# Reshaping a minibinder against a putative pterin-4-alpha-carbinolamine dehydratase

A phenylalanine on a helix, with an arginine beside it, marked the binding site on this bacterial protein, a putative pterin-4-alpha-carbinolamine dehydratase. Its designed partner was a helical minibinder of 81 residues. All structures and binding outcomes here were computed from modelled interfaces, not measured.

Target sequence: MVSKLNTESVRGWLNGRKGWKRSSNRLIKSFRFSSFRNTIVFVNRVATLADTHDHHPNIDIRYDQVTITLSTHDAGGITEKDLALAEQIDFSTSSN

Starting binder: MEKELAEMLKLLNASNKAYVRIVKEGIVTPEEERELLTILNKMSYYINKLDKNGEDPEIVKAFKKLYKSFVKAVEEAKARQ

The binder's first helix lay along target strand residues Ile59 and Ile61, while its third helix faced the target helix bearing Phe36, Arg37, Ile40, Val43 and Asn44. Each mutant was compared with the baseline, the best design up to that point.

## Isoleucine in place of Ala6

Binder Ala6, in the first helix, only grazed target Tyr63. Against the target, the isoleucine mutant was predicted to perform on par with the baseline, so it was not kept. The larger side chain found no lasting contact, suggesting that extra hydrophobic bulk had little to cover here.

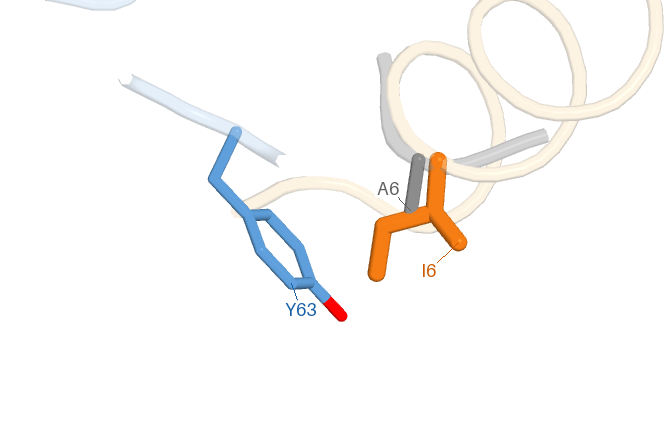
Isoleucine (orange) in place of binder Ala6 (gray), with target Tyr63 (blue). Dashes in these pictures mark polar contacts in a single prediction; some don't hold up in repeat predictions, and the text doesn't count them.

## Serine in place of Leu66

Binder Leu66, in the third helix, rested against target Val43 and Asn44. Serine in its place tended to worsen predicted binding, and leucine stayed. The mutant could not be placed reliably on the target, probably because a small polar side chain could not cover the valine as leucine had.

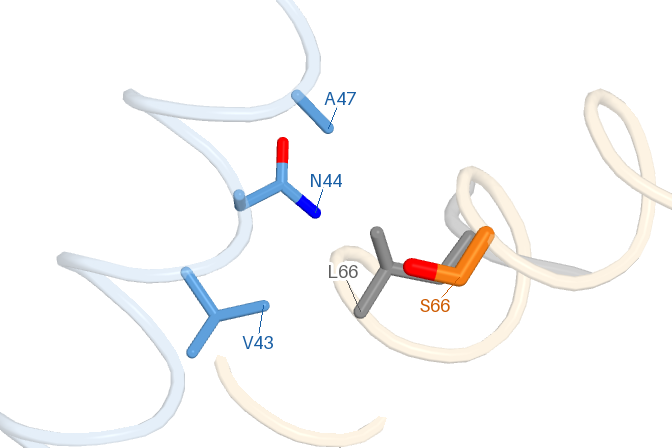
Serine in place of binder Leu66, overlaid on the baseline pose, with target Val43, Asn44 and Ala47.

## Glutamates in place of Ala6 and Ala62

Binder Ala6 brushed target Tyr63, while Ala62, in the third helix, made a backbone hydrogen bond to target Asn44. With glutamate in place of both, the binder's predicted hold tightened greatly, and this mutant became the baseline.

Glu6 had no steady partner. Glu62 kept the backbone bond, added another hydrogen bond to Asn44, and lay against target Ile40 and Val41. Glutamate can offer both a nonpolar stem and a polar tip, which may explain the gain, although neither replacement was tested alone.

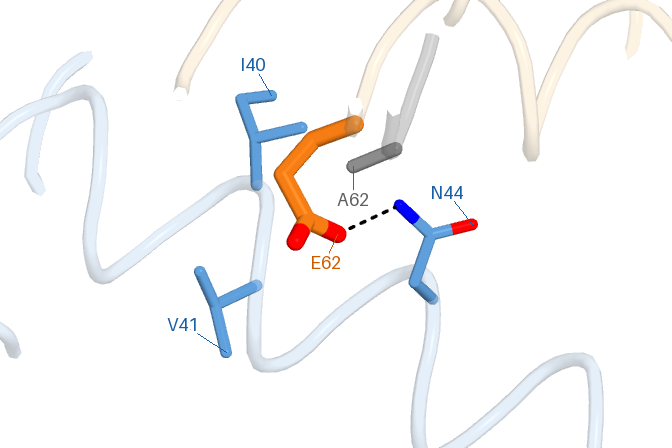
Glutamate in place of binder Ala62, with target Ile40, Val41 and Asn44.

## Lysine in place of Val71

Binder Val71, in the third helix, had no steady contact with the target. For the complex, lysine in its place was predicted to be an affinity-enhancing change, and it was carried forward. Lys71 did not engage the target either, and binder Asn16 lost its contact with target Asn58. The contacts did not explain the improvement.

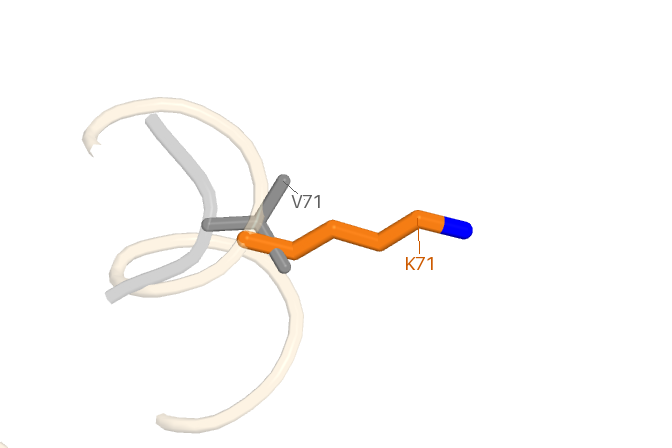
Lysine in place of binder Val71, with no target residue near enough to show.

## Phenylalanine in place of Leu9, tryptophan in place of Tyr19

In the first helix, binder Leu9 nestled among target Phe36, Ile61 and Tyr63, while Tyr19 touched target His56 and hydrogen-bonded to Asp51. When phenylalanine and tryptophan were engineered in, the target was predicted to find the binder a much looser partner, and both were dropped.

Phe9 kept the same neighbours and Trp19 still met His56, but the bond to Asp51 disappeared. Losing the tyrosine hydroxyl may have mattered, as may crowding at position 9.

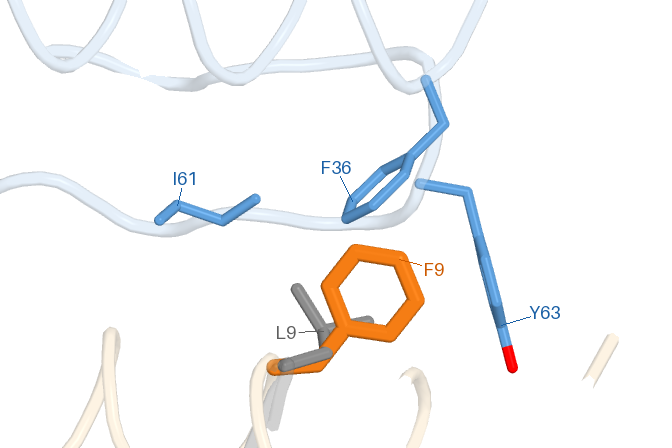
Phenylalanine in place of binder Leu9, with target Phe36, Ile61 and Tyr63.

## Glutamine in place of Phe63

Binder Phe63, in the third helix, pressed against target Phe36 and Ile40. The glutamine mutant was predicted to perform far worse than the baseline and was discarded. No dependable bound arrangement emerged, and a polar amide was probably a poor substitute for an aromatic ring on this hydrophobic patch.

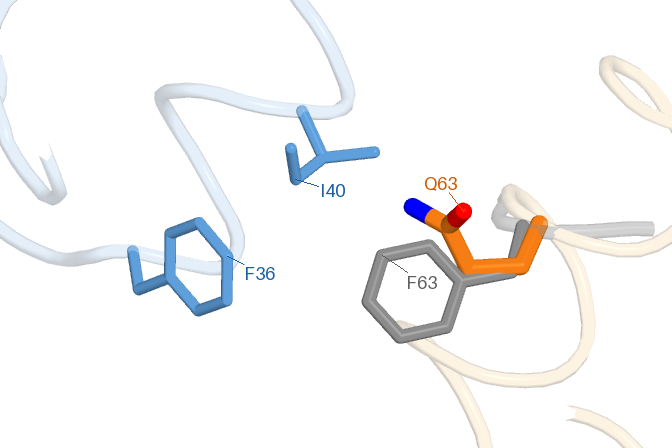
Glutamine in place of binder Phe63, overlaid on the baseline pose, with target Phe36 and Ile40.

## Glutamate in place of Asn16

Binder Asn16, in the first helix, leaned on target Ile59. Glutamate in its place tended to leave predicted binding alone, so the baseline stood. Glu16 touched the same isoleucine, while binder Leu12 lost contact with target Ile61. The added charge apparently found no partner.

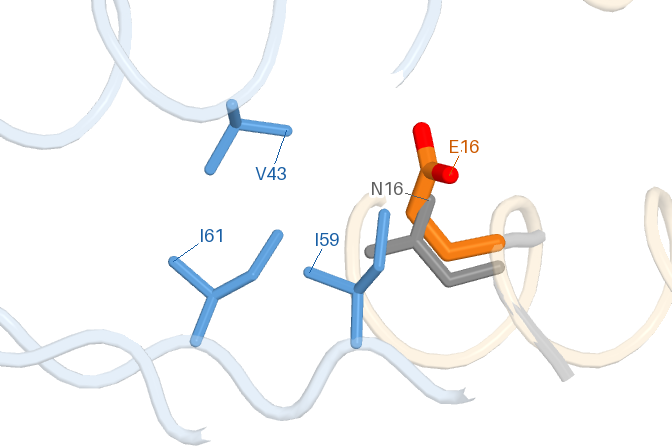
Glutamate in place of binder Asn16, with target Val43, Ile59 and Ile61.

## Arginine in place of Leu66

Binder Leu66 still covered target Val43 and Asn44. With arginine in its place, the modelled hold on the target loosened sharply, and leucine was retained.

Arg66 touched and hydrogen-bonded to Asn44 but left Val43. Binder Glu62 gained packing against Asn44, whereas binder Leu9 and Ile59 lost target Ile61 and Ile40, respectively. A new hydrogen bond seemingly could not repay the lost hydrophobic contact.

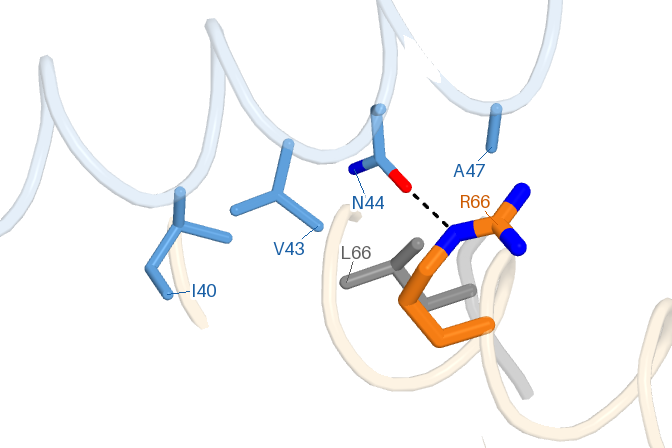
Arginine in place of binder Leu66, with target Ile40, Val43, Asn44 and Ala47.

## Serine in place of Asp56

Binder Asp56, in the loop before the third helix, formed a salt bridge with target Arg37. For the complex, serine in its place was computed to be a strongly affinity-reducing change and was rejected. Ser56 made no lasting contact. Binder Glu58 took up a salt bridge with Arg37 instead, which suggested that the placement of the negative charge mattered as well as its presence.

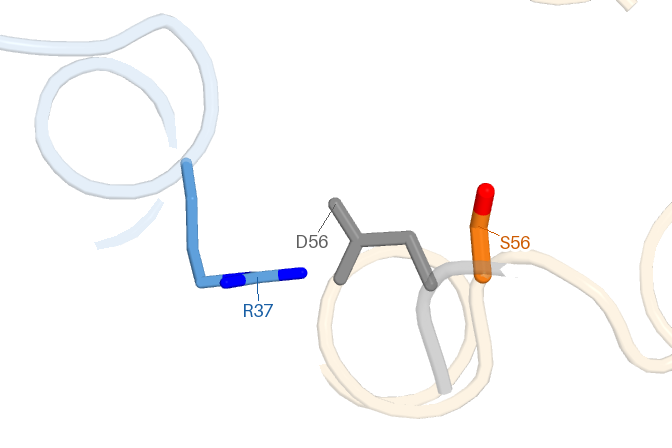
Serine in place of binder Asp56, with target Arg37.

## Aspartate in place of Glu33

Binder Glu33, in the second helix, had no regular partner on the target. When aspartate was built in, the target was predicted to find the binder an essentially unchanged partner, and the baseline remained. Asp33 also stayed off the interface, where shortening a side chain while preserving its charge presumably altered little.

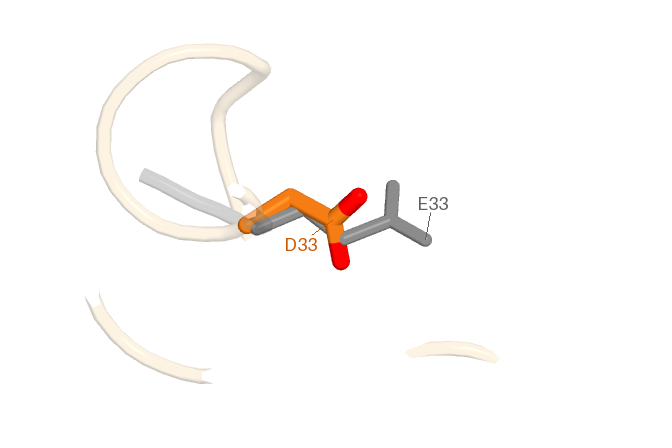
Aspartate in place of binder Glu33, with no target residue close enough to draw.

## Tyrosine in place of Leu50, alanine in place of Leu66

Binder Leu50, in the second helix, made no steady target contact, whereas Leu66 met target Val43 and Asn44. The mutant with tyrosine and alanine was predicted to perform far worse than the baseline and was set aside.

Its position on the target was uncertain. Alanine was probably too short to cover Val43, but tyrosine might also have disturbed the binder's own fold.

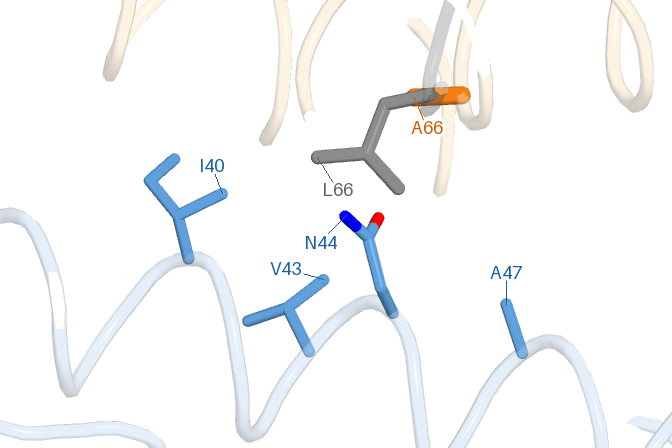
Alanine in place of binder Leu66, with target Ile40, Val43, Asn44 and Ala47.

## Methionine in place of Glu55

Binder Glu55 sat in the loop beside Asp56 without consistently touching the target. Methionine in its place tended to improve predicted binding and joined the baseline.

Met55 had no steady contact either. Elsewhere, binder Leu5 gained target Tyr63 and binder Asn13 gained target Asp60, while binder Leu9 and Ile59 lost target Ile61 and Ile40, respectively. The binder may have settled differently, but these exchanges gave no clear explanation.

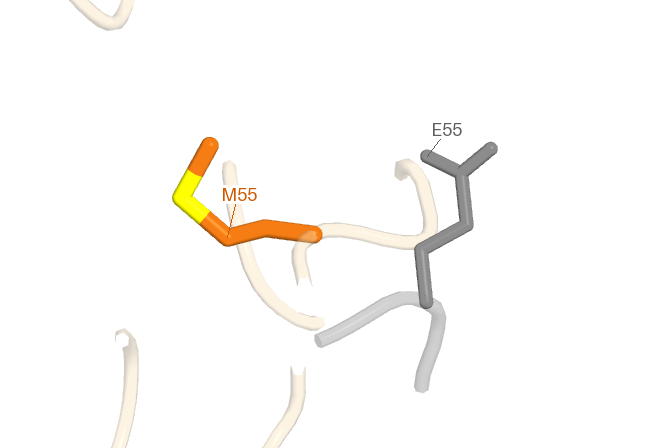
Methionine in place of binder Glu55, with no target residue near enough to show.

## Phenylalanine in place of Leu66

Binder Leu66 lay against target Val43 and Asn44 in this baseline too. With phenylalanine in its place, the predicted hold loosened, and the replacement was not kept.

Phe66 reached Val43 but not Asn44. Binder Leu5, Tyr19 and Val23 also lost their respective links to target Tyr63, Asp51 and His56. The ring may have shifted the binder, implying that shape mattered here alongside hydrophobicity.

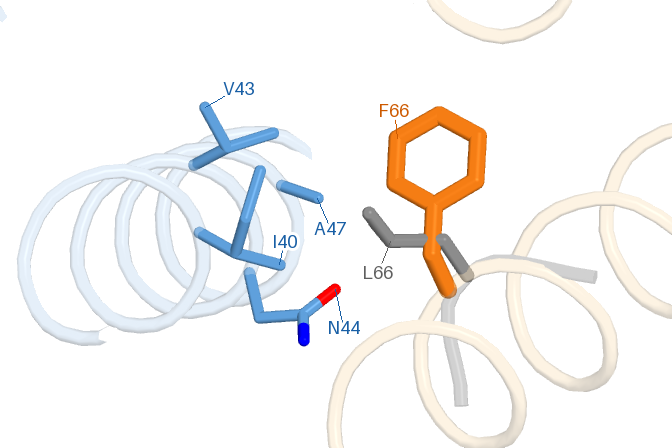
Phenylalanine in place of binder Leu66, with target Ile40, Val43, Asn44 and Ala47.

## Valine in place of Ile59, lysine in place of Glu62

In the third helix, binder Ile59 touched target Phe36 and Arg37, while Glu62 engaged target Ile40, Val41 and Asn44. For the complex, valine and lysine together were predicted to be an affinity-reducing change, so neither was adopted.

Val59 kept both partners. Lys62 lay against Ile40 and Asn44 and preserved the backbone bond, but lost Val41 and the other hydrogen bond. Binder Lys65 also left Asn44. These losses plausibly contributed, though the smaller valine could have too.

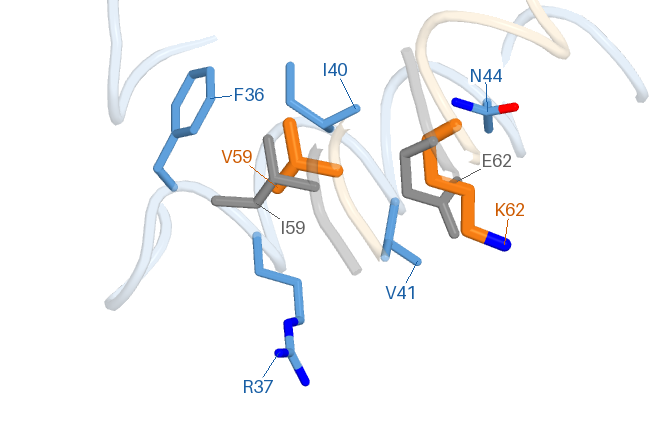
Valine and lysine in place of binder Ile59 and Glu62, with target Phe36, Arg37, Ile40, Val41 and Asn44.

## Methionine in place of Val23, aspartate in place of Phe63

Binder Val23, in the first helix, touched target His56, and Phe63 covered target Phe36 and Ile40. When methionine and aspartate were introduced, the target was predicted to find the binder a far looser partner, and the baseline stood.

No reliable bound structure emerged. A charge on the hydrophobic patch was a likely cause, consistent with the glutamine mutant, but methionine's share was unknown.

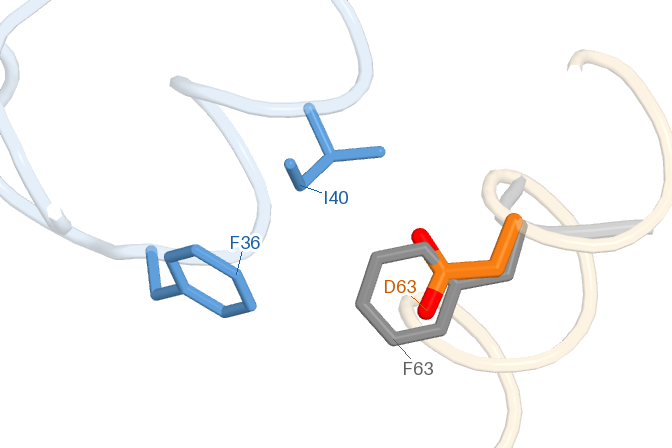
Aspartate in place of binder Phe63, overlaid on the baseline pose, with target Phe36 and Ile40.

## Alanine in place of Glu58, aspartate in place of Glu62

Binder Glu58, early in the third helix, rested on target Arg37, while Glu62 spanned target Ile40, Val41 and Asn44. The mutant with alanine and aspartate was predicted to perform far worse than the baseline and was dropped.

Ala58 still touched Arg37. Asp62 formed a salt bridge with that arginine and touched Ile40 and Asn44, but lost Val41 and its hydrogen bonding to Asn44. Binder Lys65 lost Asn44 too. Aspartate may have been too short to do glutamate's job, although its effect was not separated from alanine's.

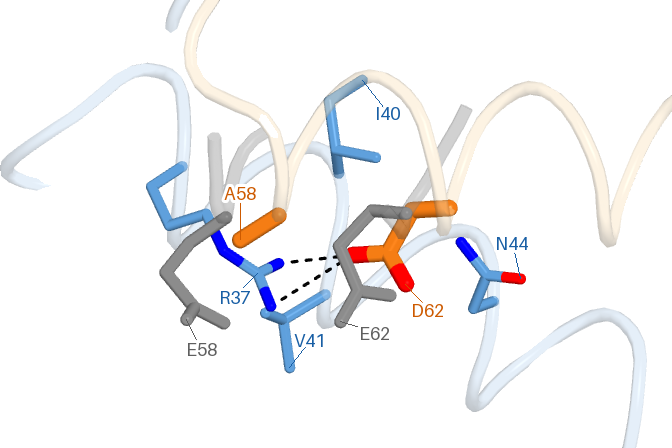
Alanine and aspartate in place of binder Glu58 and Glu62, with target Arg37, Ile40, Val41 and Asn44.

## The final design and what the target favored

The best design carried glutamates in place of Ala6 and Ala62, methionine in place of Glu55 and lysine in place of Val71. It was predicted to bind far better than the starting binder, with a confidently modelled interface.

Final binder: MEKELEEMLKLLNASNKAYVRIVKEGIVTPEEERELLTILNKMSYYINKLDKNGMDPEIVKEFKKLYKSFKKAVEEAKARQ

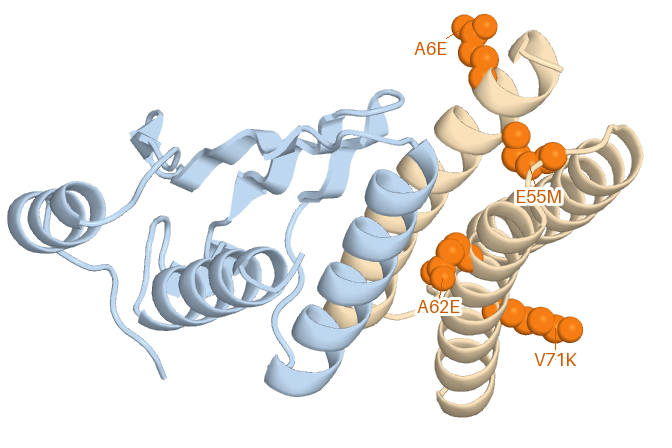
The final complex, with the target pale blue, the binder pale orange and the replaced side chains as orange spheres.

The predictions favored a hydrophobic centre, with aromatic binder Phe63 on target Phe36 and Ile40, and binder Leu66 on target Val43 and Asn44. Binder Leu5, Leu9 and Ile59 added nonpolar cover around Phe36.

Around that centre, they favored well-placed polar groups, most clearly binder Asp56 opposite target Arg37. Binder Glu62 bonding to target Asn44 and binder Tyr19 bonding to target Asp51 also appeared useful, though that evidence came from paired replacements. Binder Asn13 and Asn16 bonded to the target strand's backbone, with glutamate tolerated at position 16. Met55 and Lys71 helped without steady contacts of their own.

The predictions argued against polar or charged side chains at binder position 63, against small, charged or aromatic ones at 66, and against removing the acid at 56. More tentatively, they disfavored shortening Glu62 or reversing its charge.